Target, the IncN plasmid KikA protein from Burkholderia: MKIRMLSLAAIVLAAAVSGQAEAKDNNDACGAILCLVGEAMGQGGGRACTPYLAKYFAIQVFHHGFSASRTASARRDFLNQCSSGDPAQKSLIDSRYGSKRDGP

Starting nanobody, numbered sequentially along the chain: QVQLVESGGGLVQAGGSLRLSCAASGYTSSIYLVGWFRQAPGKEREGVAAMAWDTDATLYADSVKGRFTISRDKGKNTVYLQMDSLKPEDTATYYCAADLDNDDPFPYDQWGQGTQVTVSS

Co-folded model of the target and the binder:
Amino acid sequence: MKIRMLSLAAIVLAAAVSGQAEAKDNNDACGAILCLVGEAMGQGGGRACTPYLAKYFAIQVFHHGFSASRTASARRDFLNQCSSGDPAQKSLIDSRYGSKRDGP
Amino acid sequence: QVQLVESGGGLVQAGGSLRLSCAASGYTSSIYLVGWFRQAPGKEREGVAAMAWDTDATLYADSVKGRFTISRDKGKNTVYLQMDSLKPEDTATYYCAADLDNDDPFPYDQWGQGTQVTVSS
């Protein structure tokens, strides 16, 4: 076995001692979904939502200028870090907000 | 730009059903979201359901999940709210609204006149 040391590290990672990336949701992504759903329903969350909205809209991808399509794709990937998030909610957020450079 | 006309409101007993309609006309290709809102006397207007115009993805207020269904007929530019298992708390004026593709960062630019729903106990 020529990679015993790597197998030991892989065992520690696979041991799921923390259950790290497997089932855990990104709190910033989940918070962004809740707050953007509130905006889409005409009931924004006020100051409690400010940090979550800021993180979502700070995701901007440039390719010879602002790229709406690449930005939407990056924001979709961010929302998908909340695995418990409703796919329909994510899809609606993507449609309304995904390609917008700046938020509300 | 976009005109919205609601219909289908009325008086119904608790546990009953109603179906609201919202006919959209004008420049409907500019719509991002369509939504249903309601306002009871002395209360703030609240969102009930929303639908993305391009994907038909839906959102619901927690208070109506499982009881209300937003849908649309793309051929007629008509949006529906099917309201089942109605409760006295659902009594309100219901509004259809459209969120248009424009520079306004706040959603929902166009509103219908409203239709009254009254749920008696």
């Amino acid at each position: 076995m020529k990679i015993r040391m790597l197998s030991l590290a892989a065992i520690v990672l696979a041991a799921a001692v923390s259950g790290q990336a497997e089932a855990k949701d990104n709190n910033d992504a989940c918070g962004a979904i809740l707050c953007l759903v509130g905006e889409a329903m005409g009931q924004g969350g006020g100051r409690a939502c400010t940090p979550y909205l800021a993180k979502y809209f700070a995701i901007q991808v440039f390719h010879h200028g602002f790229s709406a399509s690449r930005t939407a794709s990056a924001r979709r990937d961010f929302l998908n870090q909340c695995s418990s998030g409703d796919p329909a909610q994510k899809s609606l957020i993507d449609s309304r907000y995904g390609s917008k450079r700046d938020g509300p | 730009q976009v005109q919205l006309v609601e219909s289908g409101g009325g008086l119904v007993q608790a546990g009953g059903s109603l179906r609201l309609s919202c006919a959209a006309s004008g420049y409907t290709s500019s719509i991002y979201l369509v939504g249903w809102f309601r306002q009871a006397p002395g209360k703030e207007r609240e969102g009930v359901a929303a639908m993305a115009w391009d994907t038909d993805a839906t959102l619901y207020a927690d208070s109506v999940k499982g009881r209300f269904t937003i849908s649309r007929d793309k051929g007629k530019n008509t949006v529906y709210l099917q309201m089942d298992s109605l409760k006295p708390e659902d009594t309100a004026t219901y509004y259809c609204a459209a969120d248009l593709d424009n520079d306004d960062p706040f959603p929902y630019d166009q509103w219908g006149q409203g239709t009254q729903v009254t749920v008696s106990s």

All structures and outcomes here are model predictions, untested by experiment.

## Variant 1: p.Tyr32Glu/p.Leu59Asn

Relative to the starting design, p.Tyr32Glu/p.Leu59Asn raised the predicted affinity. In CDR1, Tyr32 had rested against target Arg96 and Lys100; Glu32 stayed against Arg96 and formed salt bridges with both. In CDR2, Leu59 had touched target Val37, Met41, Gln89 and Leu92, whereas Asn59 kept the Met41 contact and hydrogen-bonded to Gln89.

Binder Leu33 lost its packing against target Leu92, as did binder Asp99 against target Arg96. The new polar pairings may have outweighed these losses, though neither edit could be credited alone. This variant became the working design.

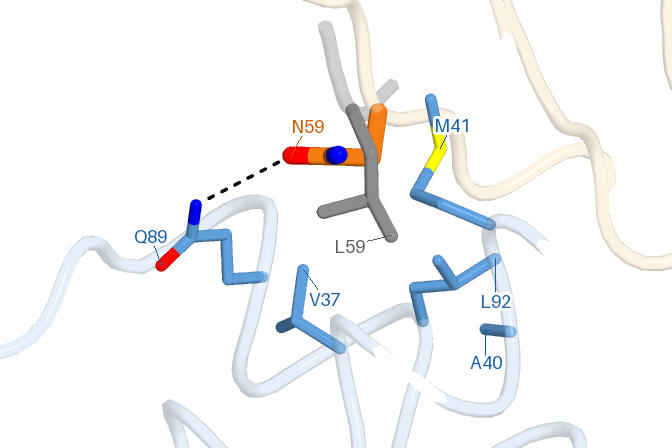
The p.Leu59Asn edit, with the old side chain gray, the new one orange, and target Val37, Ala40, Met41, Gln89 and Leu92 blue. Dashes in these pictures mark polar contacts in a single prediction; a bond that most other predictions lack is treated as absent in the text.

## Variant 2: p.Tyr108Lys

The predicted interface for p.Tyr108Lys was far worse than that of the working design. In CDR3, Tyr108 had lain against target Ala40 and Gly42 and hydrogen-bonded to the Ala40 backbone. With lysine, the binder could not be placed reliably. A flexible, charged chain probably could not replace a flat ring against this stretch of backbone.

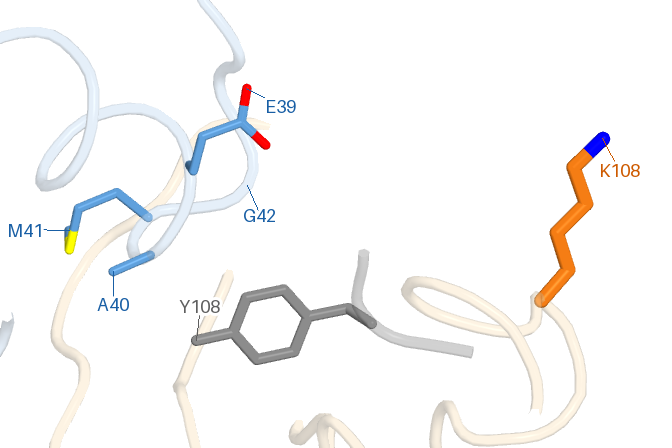
The p.Tyr108Lys variant laid onto the earlier pose, with target Glu39, Ala40, Met41 and Gly42.

## Variant 3: p.Asp54Asn

The edit p.Asp54Asn made the nanobody a better predicted binder than the working design. Asp54 in CDR2 had hydrogen-bonded to target Ser95 at the start, but by now had no stable partner, and Asn54 found none either. Binder Glu32 also lost its salt bridge to target Arg96, so the contacts did not explain the gain. The edit was carried forward.

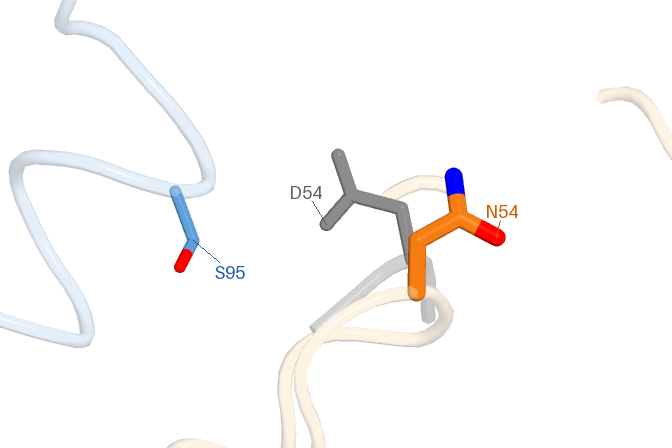
The p.Asp54Asn edit beside target Ser95.

## Variant 4: p.Leu33Thr/p.Pro107Lys

After p.Leu33Thr/p.Pro107Lys, computed affinity fell far below that of the working design. Leu33 in CDR1 had packed against target Ala40 and Arg96, while Pro107 in CDR3 only grazed target Glu39. No dependable binding arrangement emerged. Lost leucine packing was a plausible cause, but this variant could not separate the edits.

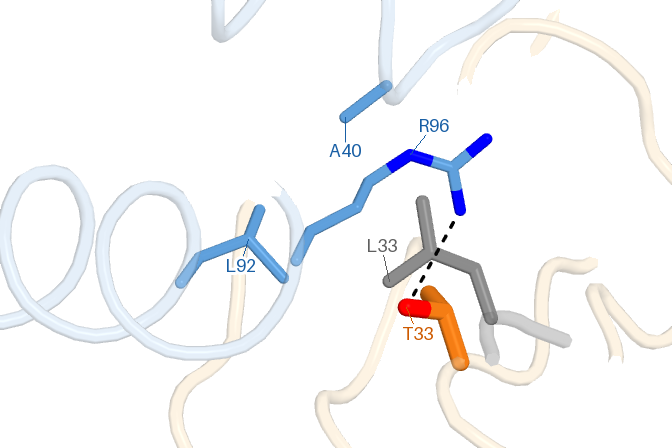
The p.Leu33Thr edit with target Ala40, Leu92 and Arg96.

## Variant 5: p.Asp99Gln

With p.Asp99Gln, predicted affinity rose relative to the working design. Asp99 in CDR3 had formed a salt bridge with target Arg96. Gln99 instead lay against that arginine and hydrogen-bonded to it, to target Tyr97 and to the backbone of target Glu39. Glutamine is longer and can both donate and accept hydrogen bonds, which probably let it link these partners.

Binder Glu32 also regained its salt bridge to target Arg96, and binder Pro105 gained a backbone hydrogen bond to that arginine and contact with target Gly103. The edit joined the working design.

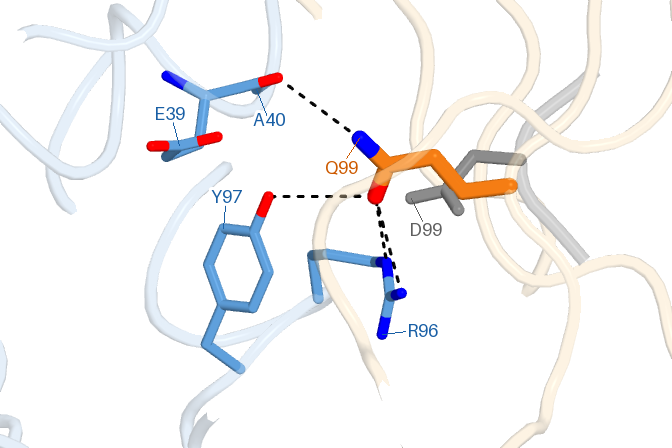
The p.Asp99Gln edit with target Glu39, Ala40, Arg96 and Tyr97.

## Variant 6: p.Pro107Lys

The modelled interface for p.Pro107Lys alone was about equal to that of the working design. Neither residue at this CDR3 position held a lasting contact with the target, which pointed to p.Leu33Thr as the likelier problem in variant 4. Proline was retained.

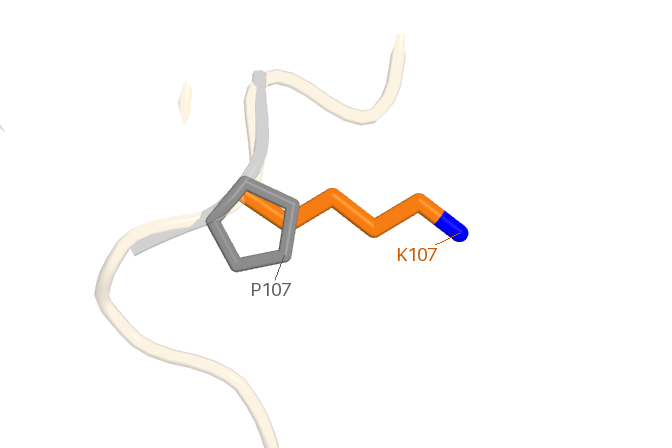
The p.Pro107Lys edit, with no target residue close enough to draw.

## Variant 7: p.Asn102Thr/p.Asp109Glu

The pair p.Asn102Thr/p.Asp109Glu gave a binder predicted to be roughly equivalent to the working design. In CDR3, Asn102 had only brushed target Lys100, and Thr102 had no regular partner. Binder position 109 made no stable contact with either acid. Both sites appeared peripheral, and neither edit was kept.

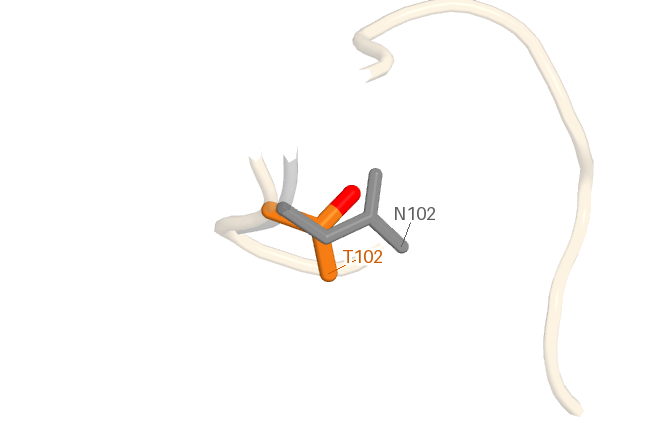
The p.Asn102Thr edit, with no target residue near enough to show.

## Variant 8: p.Tyr108His

Expected affinity after p.Tyr108His was greatly reduced from that of the working design, and the binder's placement became uncertain. Histidine is aromatic but shorter than tyrosine, so it may have been unable to reach the backbone of target Ala40 while covering Ala40 and Gly42. As with lysine, the result suggested a need for tyrosine's ring and hydroxyl together.

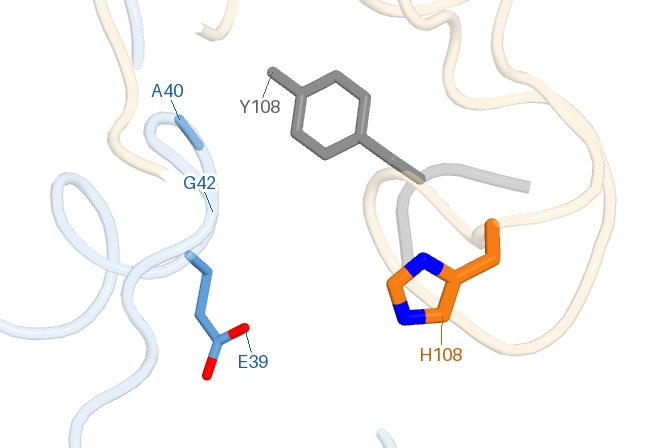
The p.Tyr108His variant laid onto the earlier pose, with target Glu39, Ala40 and Gly42.

## Variant 9: p.Ala57Gln

Relative to the working design, p.Ala57Gln sharply lowered the predicted affinity. Ala57 in CDR2 had sat against target Ser91 and Leu92; Gln57 kept both contacts and added target Ser95. The contacts alone did not explain the drop, though fitting a long polar side chain against this helix may have been costly.

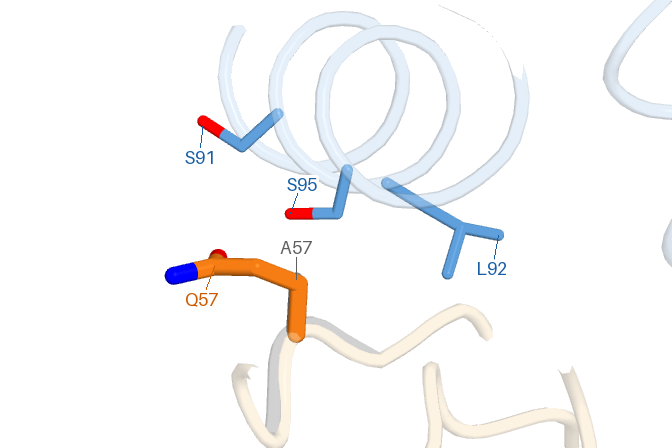
The p.Ala57Gln edit with target Ser91, Leu92 and Ser95.

## Variant 10: p.Leu33Thr

The computed interface for p.Leu33Thr alone was far worse than that of the working design. Binder Thr33 hydrogen-bonded to target Arg96 but gave up leucine's packing against target Ala40 and Arg96. Binder Gln99 also lost its bond to target Tyr97, and binder Pro105 its contact with target Gly103. Leucine's nonpolar bulk therefore seemed to support the CDR3 contacts too.

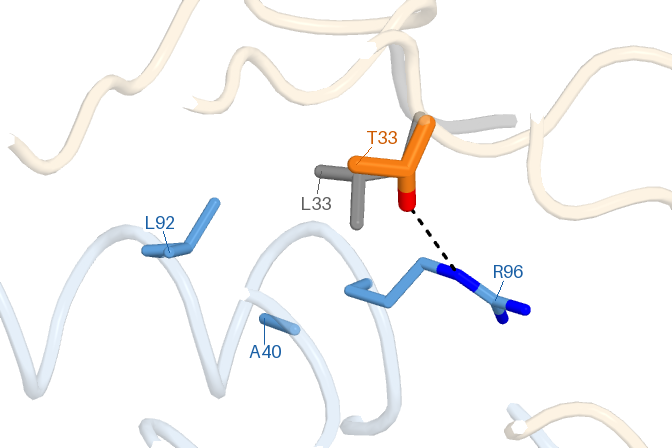
The p.Leu33Thr edit beside target Ala40, Leu92 and Arg96.

## Variant 11: p.Leu33Tyr/p.Ala52Ile

Together, p.Leu33Tyr/p.Ala52Ile made a much poorer predicted binder than the working design. Binder Leu33 had fitted against target Ala40 and Arg96, and Ala52 in CDR2 had lightly touched target Leu92 and Ser95. The variant yielded no trustworthy complex. Both edits added bulk, so crowding was plausible at either site.

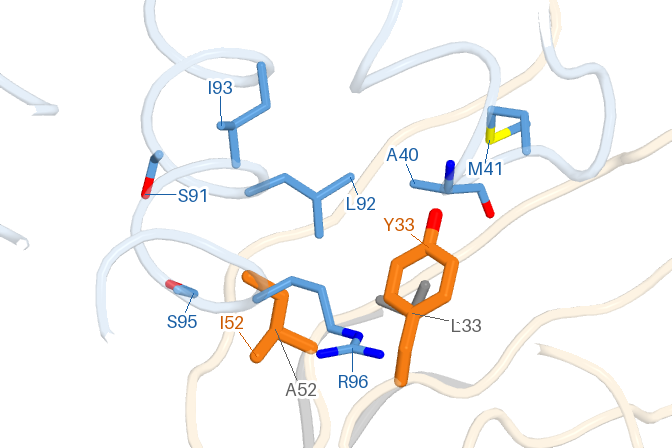
The p.Leu33Tyr/p.Ala52Ile variant laid onto the earlier pose, with target residues including Ala40, Leu92, Ser95 and Arg96.

## Variant 12: p.Leu33Asp

Predicted affinity after p.Leu33Asp was far below that of the working design, with no reliable placement of the binder. Although aspartate could in principle pair with target Arg96, it lacks leucine's nonpolar surface. As with threonine, lost packing against target Ala40 and Arg96 was the likely cost.

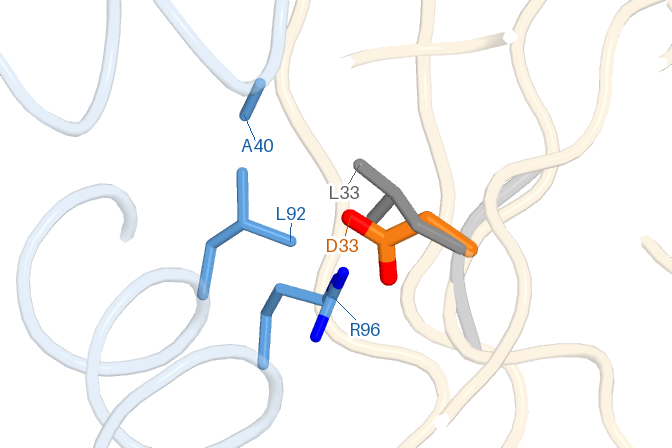
The p.Leu33Asp variant laid onto the earlier pose, with target Ala40, Leu92 and Arg96.

## Variant 13: p.Ala52Gln

With p.Ala52Gln, modelled affinity dropped steeply relative to the working design, and the binding geometry was unresolved. Binder Ala52 had only skimmed target Leu92 and Ser95, but light contact need not mean spare room. Glutamine was probably too large for the space beside the helix.

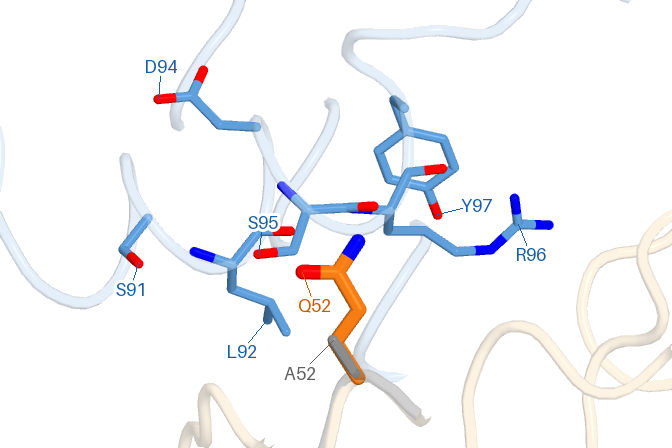
The p.Ala52Gln variant laid onto the earlier pose, with target residues including Leu92, Ser95 and Arg96.

## Variant 14: p.Thr55Asp

The interface predicted for p.Thr55Asp was much worse than that of the working design. Thr55 in CDR2 had both rested on target Ser95 and hydrogen-bonded to it; with aspartate, no convincing arrangement was found. Exchanging a hydroxyl and a methyl for a charged group may have disrupted both interactions.

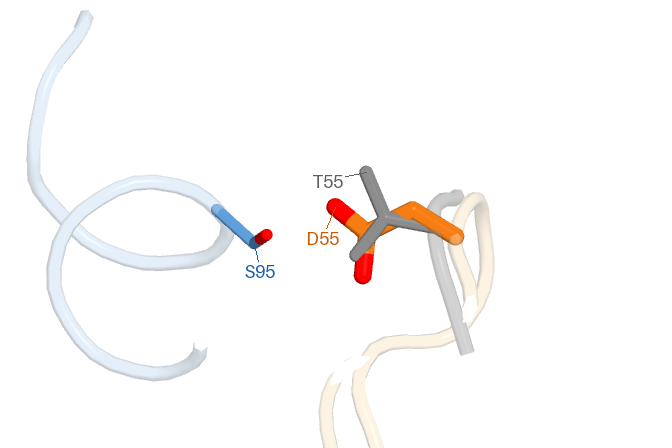
The p.Thr55Asp variant laid onto the earlier pose, with target Ser95.

## Variant 15: p.Ala52Pro

The edit p.Ala52Pro made the nanobody a far poorer predicted binder than the working design. Binder Pro52 packed against target Leu92 and Ser95, which alanine had scarcely reached, so lost contact was not the explanation. Proline adds bulk, restricts the backbone and removes its amide hydrogen, any of which might have disturbed CDR2.

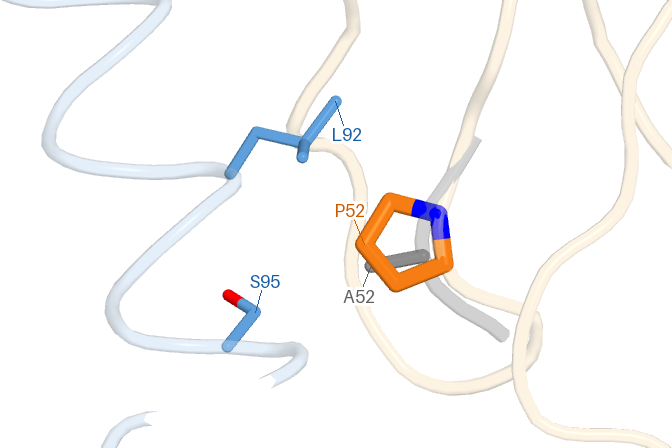
The p.Ala52Pro edit with target Leu92 and Ser95.

## Variant 16: p.Pro105Asp

Computed affinity after p.Pro105Asp was reduced relative to the working design. In CDR3, Asp105 preserved the backbone hydrogen bond to target Arg96 but lost proline's packing against target Gly103 and Pro104. The nonpolar ring probably suited that loop better, while the surviving bond may have limited the loss.

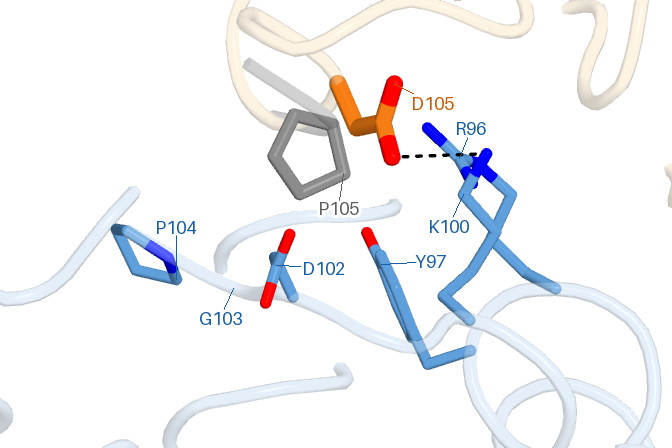
The p.Pro105Asp edit with target residues including Arg96, Gly103 and Pro104.

## Variant 17: p.Thr58Pro/p.Phe106Trp

Relative to the working design, p.Thr58Pro/p.Phe106Trp greatly lowered the predicted affinity. Thr58 in CDR2 had made glancing contact with target Ala88 and Leu92. Phe106 in CDR3 had nestled among target Leu36, Glu39, Leu53, Phe57, Tyr97 and Pro104. The variant could not be positioned with confidence. Tryptophan may have overfilled that largely hydrophobic pocket, or proline may have distorted CDR2; neither edit was tried alone.

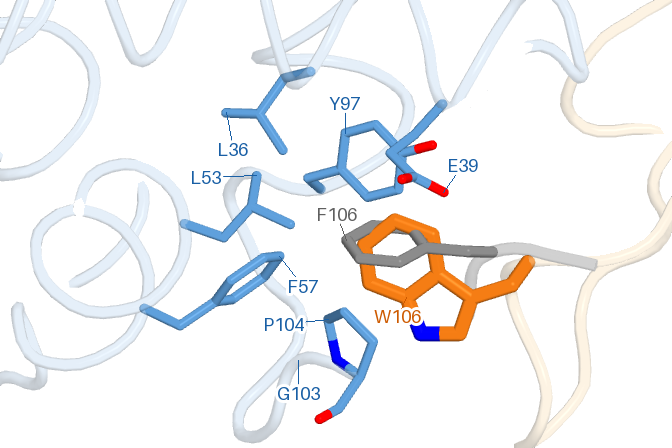
The p.Phe106Trp edit with target residues including Leu36, Leu53, Phe57 and Tyr97.

## The final design

The best design was variant 5, carrying p.Tyr32Glu/p.Asp54Asn/p.Leu59Asn/p.Asp99Gln. Its interface was confidently modelled, and it was predicted to bind far better than the starting nanobody.

Final sequence: QVQLVESGGGLVQAGGSLRLSCAASGYTSSIELVGWFRQAPGKEREGVAAMAWNTDATNYADSVKGRFTISRDKGKNTVYLQMDSLKPEDTATYYCAAQLDNDDPFPYDQWGQGTQVTVSS

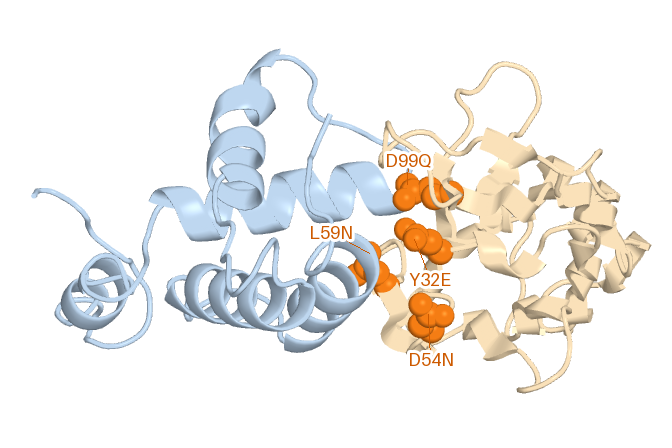
The final complex, with the target pale blue, the binder pale orange and the side chains that differ from the start as orange spheres.

## What the target wanted

The predictions favored a polar network around target Arg96 and Lys100. Binder Glu32 paired with both and binder Asp101 with Lys100, while the neutral amide of binder Gln99 linked target Glu39, Arg96 and Tyr97. In CDR2, Thr55 and Asn59 supplied hydrogen bonds to target Ser95 and Gln89, respectively, and Asn54 was preferred to aspartate for no evident reason.

They also favored closely fitted packing from the binder: aliphatic Leu33, Phe106 in the hydrophobic pocket, Pro105 on the target's terminal loop, and Tyr108 on target Ala40 and Gly42. From the framework, Phe37 covered target Met41 and Gly42, and Arg45 made a backbone hydrogen bond with target Gln43.

The edits tried at binder positions 102, 107 and 109 offered no predicted gain. The changes to avoid in the binder were enlarging Ala52 or Ala57, putting short polar residues at position 33, replacing Tyr108, and placing aspartate at position 55 or 105.